The target is CutA, a divalent-cation tolerance protein from Comamonadaceae. The site considered here spans helices, strands and loops, with a mix of aromatic, polar and charged side chains.

Target sequence: MEDREQLEILTVTTAVGSRPDAEKLARAVIDARLAACVQLDAGLVSIYRWQGQVCEETEIRLTLKTIPEAEPALRTFLGAQHPYDVPQYTCWRAIASPDYAHWVRGEVVMPAGA

The binder is a nanobody of 124 residues, starting from this sequence: EVQLVESGGRLVRTGGSLRLSCAASGFTFRILYMGWFRQAPGKEREVVAAINAVDDSTWHADFVKGRFTISRDNAKNTVYLQMNSLKPEDTAVYYCAARALSETSSHRGNSLYWGQGTQVTVSS

Predicted structure:
């Protein structure tokens, strides 16, 4: 009946400015069981406008593998824990291979009242 | 002036209940997130629960799962923490925190507004 939803995972991306911040946030997410995996990629250069000024910064990308059902709790957790005032939070659904999707679903724990 | 004022902390018995309140005032910008943190003597401050002030989505730490509930009153700009089945391990100073944009905020800034804290003591 809902076989496609069982194969769906949610990929979420955000970024921080330093490796210590990236590792701290990644471990916090894993410890909270809000994602099965957090991948860290260094070497990003972000160019953006903020309050009329063009900024250029280096960042570390975090890519989180979770499930769609956990998205509201993960978004709220990241909003409270992220070091930025206005962090990136973007997400998309993907169909994963069955073994990978099942592993992701098994590692993520739905919060009470979610 | 931006202020977060906690209230409701007191001495309660193990198994008891308590409701903390945090009133936010002086914000000229929309509050994005509010949360409760706690700090026991000799320990680091830890997040207890958070609420997205836009859509009321919530998150609760595993150590309070099923016992504590964060909620918000839009009309009063107040966040609550309902604490049930209290244990001695819940003894701590509880802090309210909020994230809101202000004219001094920056994209990569780390600006949280904090209350002064309210003491919760759970006795056996």
């Amino acid at each position: 009946m809902e076989d496609r939803e069982q194969l769906e995972i949610l990929t979420v991306t955000t970024a921080v400015g330093s490796r210590p911040d990236a590792e701290k946030l990644a471990r916090a997410v894993i410890d909270a069981r809000l994602a099965a995996c957090v991948q860290l990629d260094a070497g990003l250069v972000s160019i953006y406008r903020w309050q009329g000024q063009v900024c250029e910064e280096t960042e570390i990308r975090l890519t989180l593998k979770t499930i769609p059902e956990a998205e509201p709790a993960l978004r709220t957790f990241l909003g409270a824990q992220h070091p930025y005032d206005v962090p990136q939070y973007t997400c998309w659904r993907a169909i994963a291979s069955p073994d990978y999707a099942h592993w992701v679903r098994g590692e993520v724990v739905m919060p009470a009242g979610a | 002036e931006v202020q977060l004022v906690e209230s409701g902390g007191r001495l309660v018995r193990t198994g008891g209940s308590l409701r903390l309140s945090c009133a936010a005032s002086g914000f000229t910008f929309r509050i994005l997130y509010m949360g409760w943190f706690r700090q026991a003597p000799g320990k680091e401050r830890e997040v207890v629960a958070a609420i997205n002030a836009v859509d009321d989505s919530t998150w609760h730490a595993d150590f309070v799962k099923g016992r504590f509930t964060i909620s918000r009153d839009n009309a009063k700009n107040t966040v609550y923490l309902q604490m049930n089945s209290l244990k001695p391990e819940d003894t701590a100073v509880y802090y309210c925190a909020a994230r809101a944009l202000s004219e001094t905020s920056s994209h990569r800034g780390n600006s949280l507004y904090w209350g002064q804290g309210t003491q919760v003591t759970v006795s056996s």

Residues are numbered sequentially along each chain, not by an antibody scheme. All structures and outcomes described here are computed predictions, plausible but untested by measurement. The starting design, which has no reliable placement on the target, is the current lead until a candidate improves on it.

The first candidate carries W59M in CDR2 and R108F in CDR3, and it is predicted to bind less well than the start. An aromatic ring gives way to a flexible chain, and a positive charge to a hydrophobic ring. Neither design docks convincingly, so contacts cannot explain the difference, and both changes are dropped.

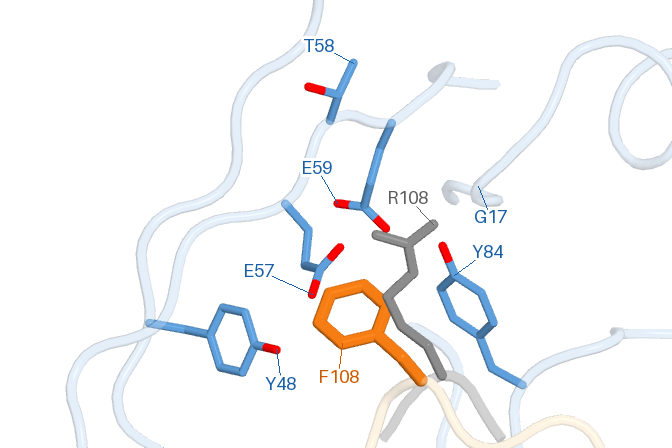
R108F near target Tyr48, Glu57 and Tyr84, with the old side chain gray, the new one orange and target residues blue. Each close-up shows one of several predicted models, with close polar atoms joined by dashes; the description keeps to bonds found in a majority of the models.

With S57V in CDR2 and S106H in CDR3, the binder is a stronger predicted hit than the current lead. A defined complex appears: Val57 rests against target Pro72 and hydrogen-bonds through its backbone to target Thr76, while His106 lies against target Trp50. Both plausibly cover these rings better than serine can. The pair is carried forward.

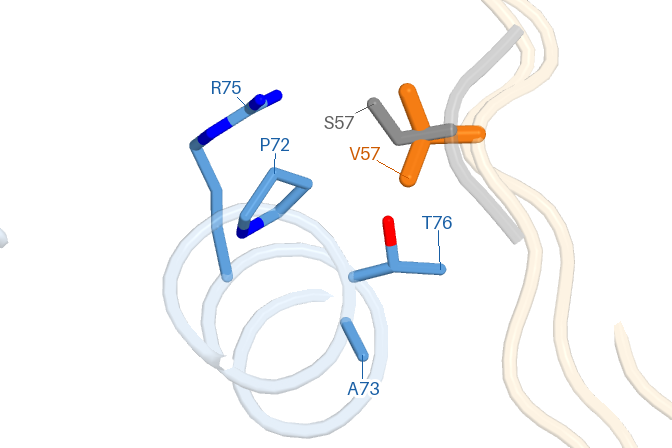
S57V beside target Pro72, Ala73, Arg75 and Thr76.

Under V57L in CDR2 with G109R and N110L in CDR3, predicted affinity falls sharply. In the lead, Val57 meets target Pro72, Gly109 shares a backbone hydrogen bond with target Asp85, and Asn110 leans on target Pro83. Bulkier replacements may not fit there. The candidate has no dependable pose and is discarded.

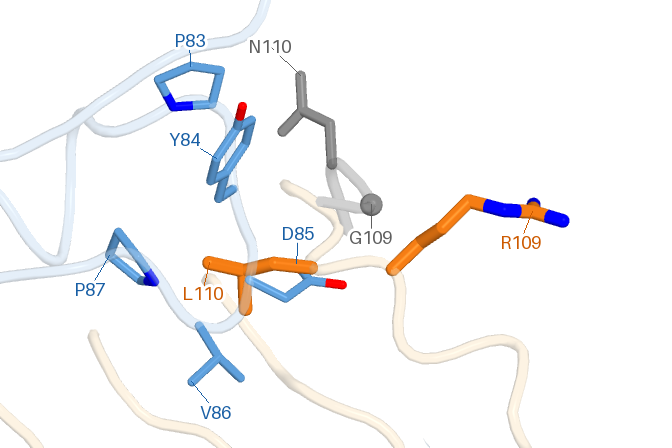
N110L and G109R, laid onto the earlier design's pose, near target Pro83, Tyr84 and Asp85.

Consider N52D in CDR2 with N110P in CDR3. Relative to the current lead, modelled affinity is greatly lowered. Asn52 only grazes target Arg75 and Thr76, while Asn110 sits against target Pro83. Proline may restrict this version of CDR3 unfavorably, but without a credible complex the cause stays open. The lead stands.

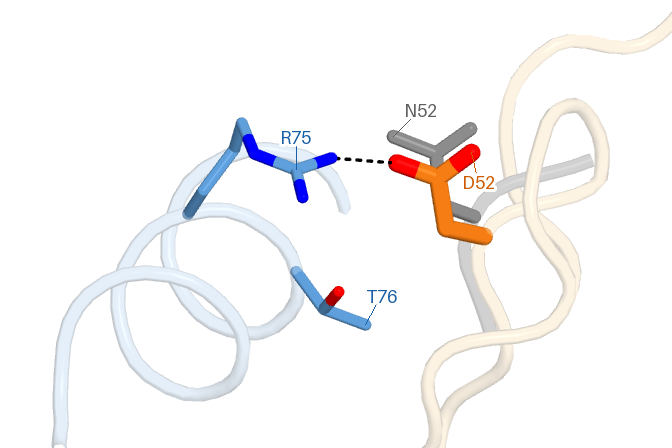
N52D beside target Arg75 and Thr76.

The next model combines L32Q in CDR1 with R108G in CDR3, and predicted binding is severely impaired. Leu32 hardly reaches target Asp85, but Arg108 lies against target Glu57 and Tyr84, forming a salt bridge with the former and a hydrogen bond with the latter. Glycine can supply neither, which may explain why docking becomes uncertain. Neither change is kept.

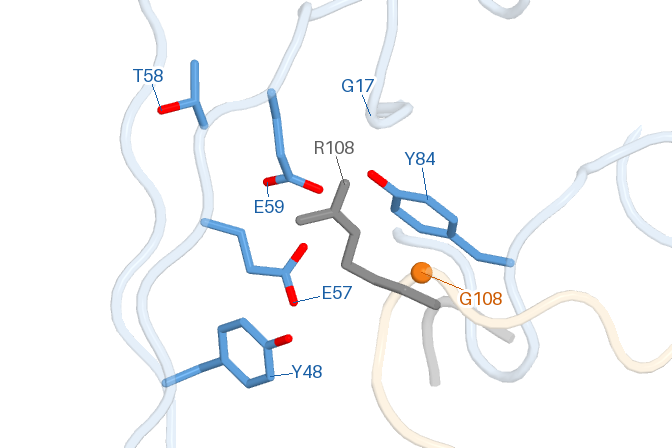
R108G near target Tyr48, Glu57 and Tyr84.

A binder with S105L, H107M and R108F, all in CDR3, is a weaker predicted hit. In the lead, Ser105 is peripheral, whereas His107 nestles among target Tyr48, Trp50, Tyr84 and Val86 and hydrogen-bonds to Tyr48. Methionine may suit this pocket less than a compact ring, and Phe108 cannot form a salt bridge with target Glu57. No clear pose emerges, and the lead is retained.

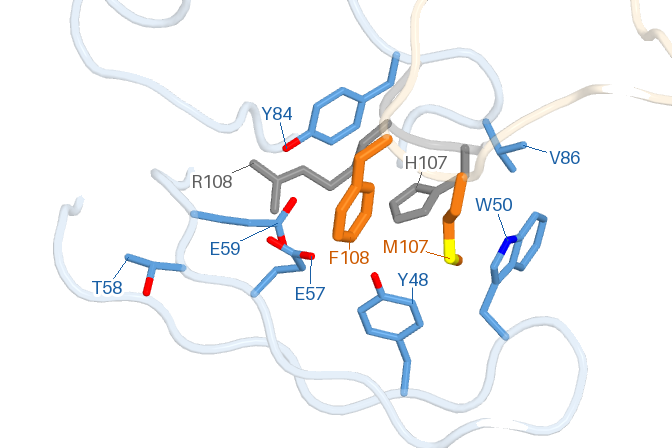
H107M and R108F among target Tyr48, Trp50, Glu57 and Tyr84.

Under D55E in CDR2 and S105I in CDR3, computed affinity moves downward. The lead's Asp55 forms a salt bridge with target Arg75, and Ser105 brushes target Trp50, Gln51 and Asp85. Glutamate keeps the charge but extends its reach, while isoleucine adds branched bulk. Either could disturb the fit of this candidate, which docks unreliably and is set aside.

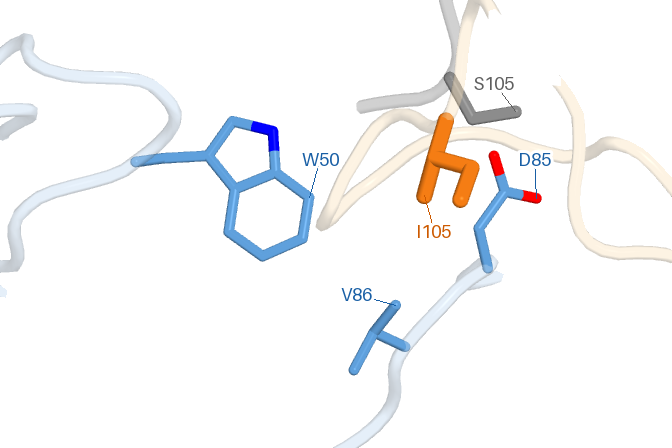
S105I near target Trp50, Asp85 and Val86.

Take R99P and N110S, both in CDR3. Expected affinity is lowered relative to the current lead. Arg99 hydrogen-bonds to the target backbone at Gly79, His82 and Tyr84 and pairs its charge with target Asp85. Proline can do neither, and serine offers target Pro83 less surface than Asn110 does. The pose becomes uncertain, and the lead holds.

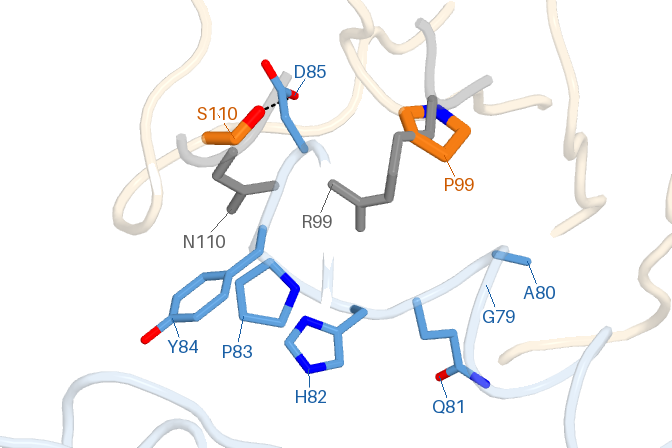
R99P and N110S near target Gly79, His82, Pro83 and Asp85.

Modelled here are T58Y in CDR2 with R108H and G109K in CDR3, and they appear to impair binding. Thr58 only skims target Ala73 and Thr76. Histidine, shorter and mostly neutral, is probably a poor substitute for arginine opposite target Glu57, and lysine may disturb the backbone bond from Gly109 to target Asp85. The candidate lacks a settled placement and is dropped.

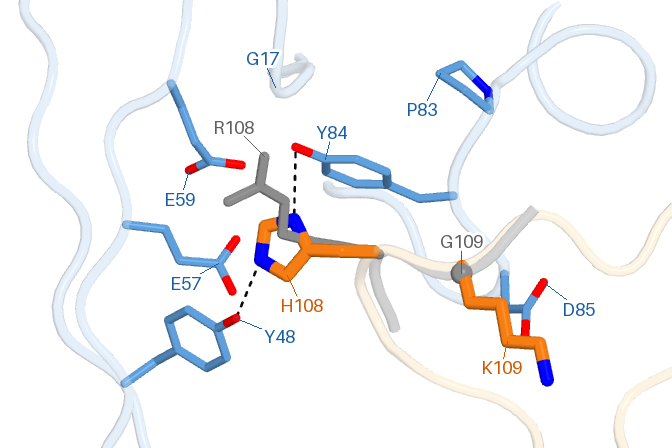
R108H and G109K near target Glu57, Tyr84 and Asp85.

With L32F in CDR1 and R99T and S111R in CDR3, the binder is a far weaker predicted hit. Leu32 has little contact to lose. Threonine, however, is probably too short to reproduce the hydrogen bonds of Arg99, and a long arginine replaces Ser111, which bonds to target Asp85 through both backbone and side chain. No trustworthy complex results, so the lead stays.

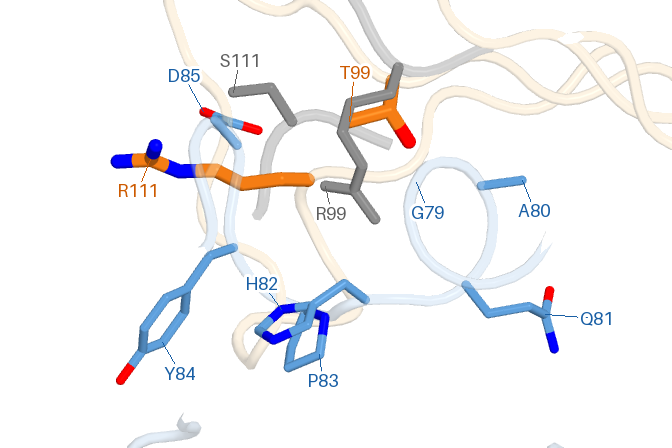
R99T and S111R, laid onto the earlier design's pose, near target Gly79, His82 and Asp85.

Under D56G in CDR2 and N110P in CDR3, predicted affinity declines. Asp56 has no lasting contact with the target, so any effect there is probably indirect. Proline replaces the asparagine that rests on target Pro83, but the candidate's pose is too uncertain to show what follows. Both changes are left behind.

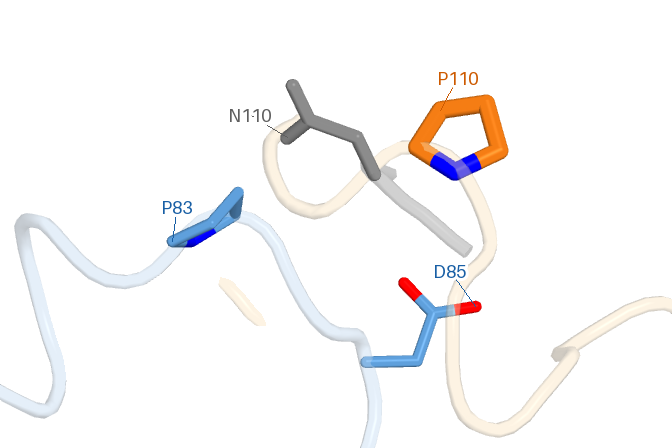
N110P beside target Pro83 and Asp85.

Consider T58Q in CDR2 with S105G and S111H in CDR3. Computed affinity is far below that of the current lead. Thr58 and Ser105 make only glancing contacts, while Ser111 sits close against target Asp85, where a histidine ring may lack room. No reliable pose is available to confirm this, and the candidate is discarded.

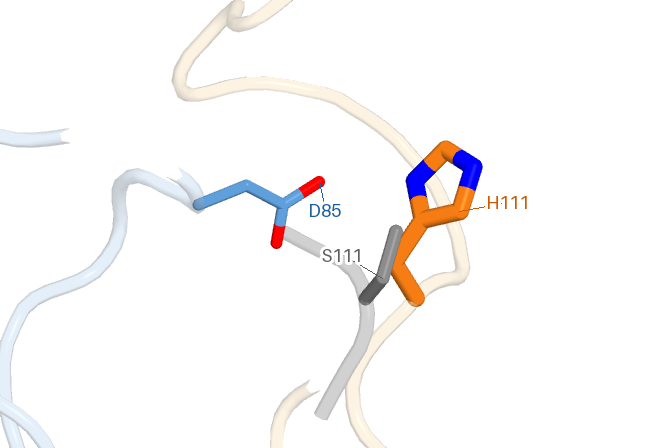
S111H beside target Asp85.

The changes modelled next are H107P and S111G in CDR3, and they appear to enhance binding greatly, making this candidate the lead. Pro107 gives up histidine's hydrogen bond to target Tyr48 but still fits against that ring and target Trp50, keeping the backbone bonds with target Asp85 and Val86. Gly111 loses serine's side-chain bond to Asp85, retains the backbone one, and gains another with the backbone of target Pro83.

Nearby binder residues adjust. Arg99 loses its salt bridge but meets target His82, Ser105 and His106 engage target Asp85, and Leu101 and Asn110 loosen their contacts. Proline may stiffen the loop against the aromatic rings while glycine permits a closer turn, though their contributions cannot be separated.

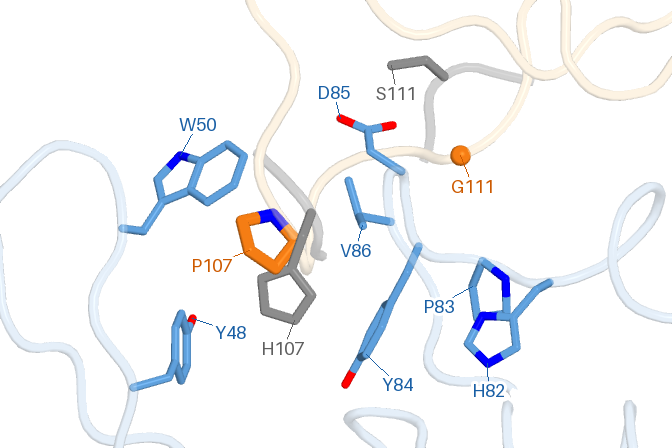
H107P and S111G among target Tyr48, Trp50, Pro83 and Asp85.

A binder with T28G and M34N in CDR1 and N110P in CDR3 is a stronger predicted hit, and all three changes are kept. Position 28 stays off the target, Asn34 just reaches target Ala80, and Pro110 grazes target Pro83 and Asp85 as asparagine did. The benefit may be indirect, since Tyr33 now settles against target Ala80, and binder Arg99 against target Gly79. N110P appeared earlier in losing candidates, so its effect may depend on the surrounding loop or on its companions.

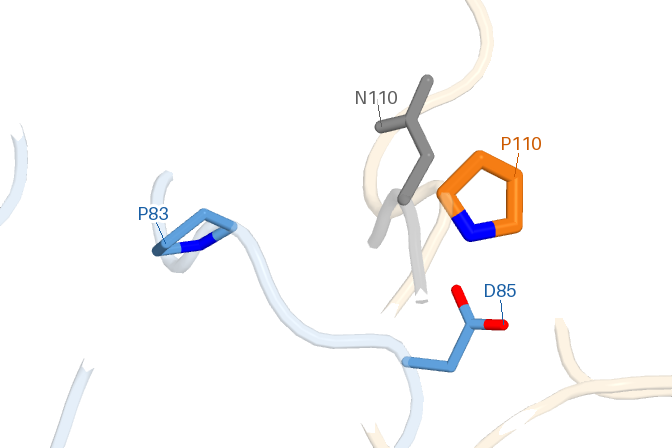
N110P near target Pro83 and Asp85.

Under V57N in CDR2 and R99H in CDR3, expected affinity moves downward. Asn57 still meets target Pro72 and adds hydrogen bonds to target Ala73 and Thr76. His99 keeps the bond to the backbone of target Gly79 and adds others at Tyr84 and Asp85, but no longer lies against Gly79. Elsewhere, CDR3 contacts shift and binder Asp55 loses its salt bridge with target Arg75. The losses may outweigh the new bonds, and the lead is unchanged.

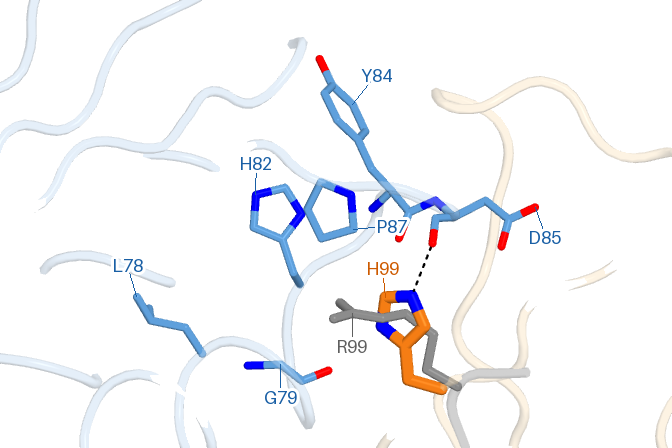
R99H near target Gly79, Tyr84, Asp85 and Pro87.

Take D55E and V57H in CDR2 with G111Y in CDR3. Predicted affinity is sharply lowered. In the lead, these positions engage target Arg75, Pro72 and Asp85 respectively. Every replacement is larger, so crowding is a plausible cause, although the candidate docks too uncertainly to locate it. None is retained.

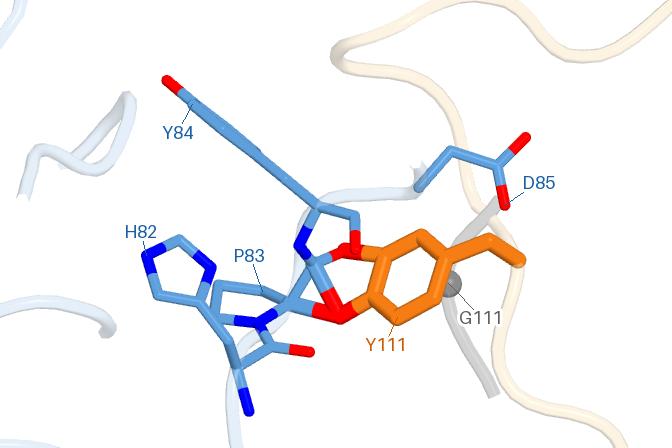
G111Y near target His82, Pro83, Tyr84 and Asp85.

Modelled in this case are R30I in CDR1 with N52D and V54R in CDR2, and they appear to enhance binding. Positions 30 and 54 make no persistent target contact before or after. Asn52 rested on target Thr76, whereas Asp52 forms a salt bridge with target Arg75, alongside binder Asp55. That pairing is the visible gain, but N52D was earlier part of a losing candidate and is not isolated here. All three changes go forward.

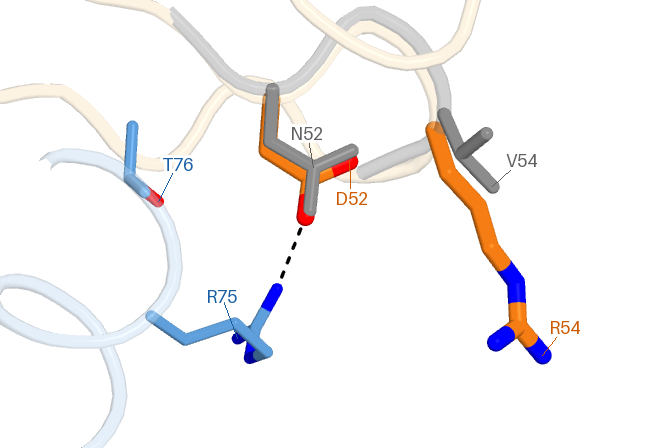
N52D and V54R near target Arg75 and Thr76.

With R99Y and R108G in CDR3, the binder is a far weaker predicted hit. In the lead, Arg99 bonds to target Gly79 and lies along target Pro87, while Arg108 holds target Glu57 and Tyr84. Replacing both probably removes two anchors of the loop. No convincing pose remains, and the lead stands.

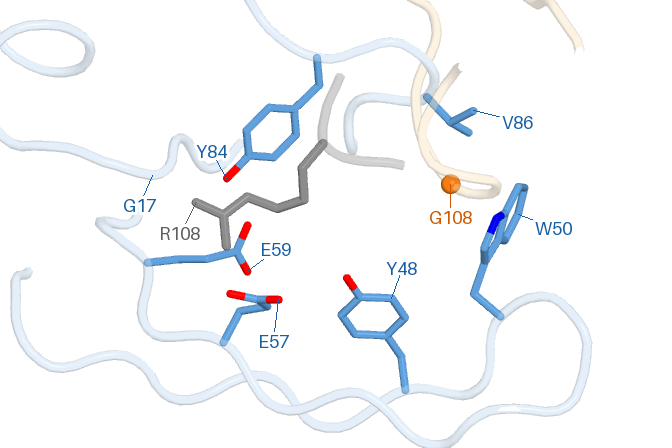
R108G, laid onto the earlier design's pose, near target Tyr48, Glu57 and Tyr84.

Under N34S in CDR1 and D52N in CDR2, computed affinity declines. Ser34 brushes target Ala80 just as asparagine did, while Asn52 returns to target Thr76 and forfeits the salt bridge with target Arg75. This suggests that the charge at position 52 is useful, though N34S may contribute to the loss. Both changes are dropped.

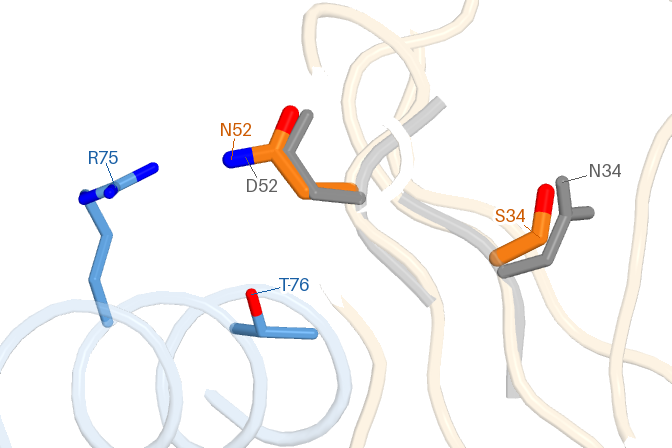
D52N and N34S, shown with target Arg75 and Thr76.

The best design carries T28G, R30I, M34N, N52D, V54R, S57V, S106H, H107P, N110P and S111G. It is predicted to bind far better than the start, with a confidently modelled interface.

Final sequence: EVQLVESGGRLVRTGGSLRLSCAASGFGFIILYNGWFRQAPGKEREVVAAIDARDDVTWHADFVKGRFTISRDNAKNTVYLQMNSLKPEDTAVYYCAARALSETSHPRGPGLYWGQGTQVTVSS

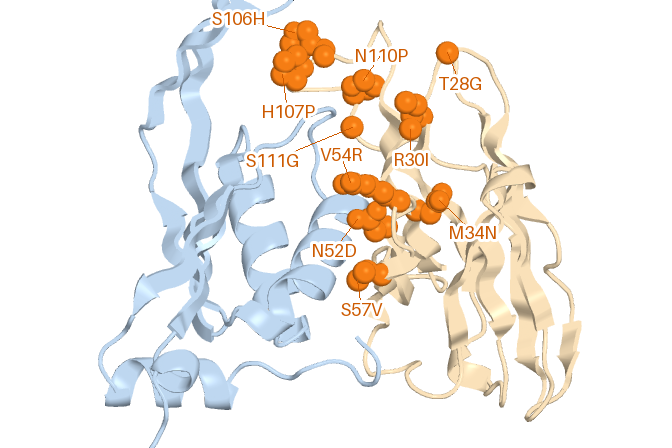
The final complex, with the target pale blue, the binder pale orange and side chains that differ from the start as orange spheres.

The predictions favor a binder that holds two patches of CutA. Along the target helix, they favor aspartates at binder positions 52 and 55 facing target Arg75, and a compact hydrophobic valine at 57 against target Pro72. Binder Tyr33, Phe37, Val47, Ala50, Trp59 and Leu112 supply further packing, largely unprobed by these changes.

At the second patch, they favor the rings of binder His106 and Pro107 against target Trp50, with Pro107 also meeting target Tyr48. Arginine is preferred at 99, reaching the target backbone, and at 108, pairing with target Glu57. Small residues suit 105, 109 and 111 near target Asp85. The predictions argue against replacing either arginine, or adding bulk at 57 or those small CDR3 positions, although each such change was tried only in combination with others.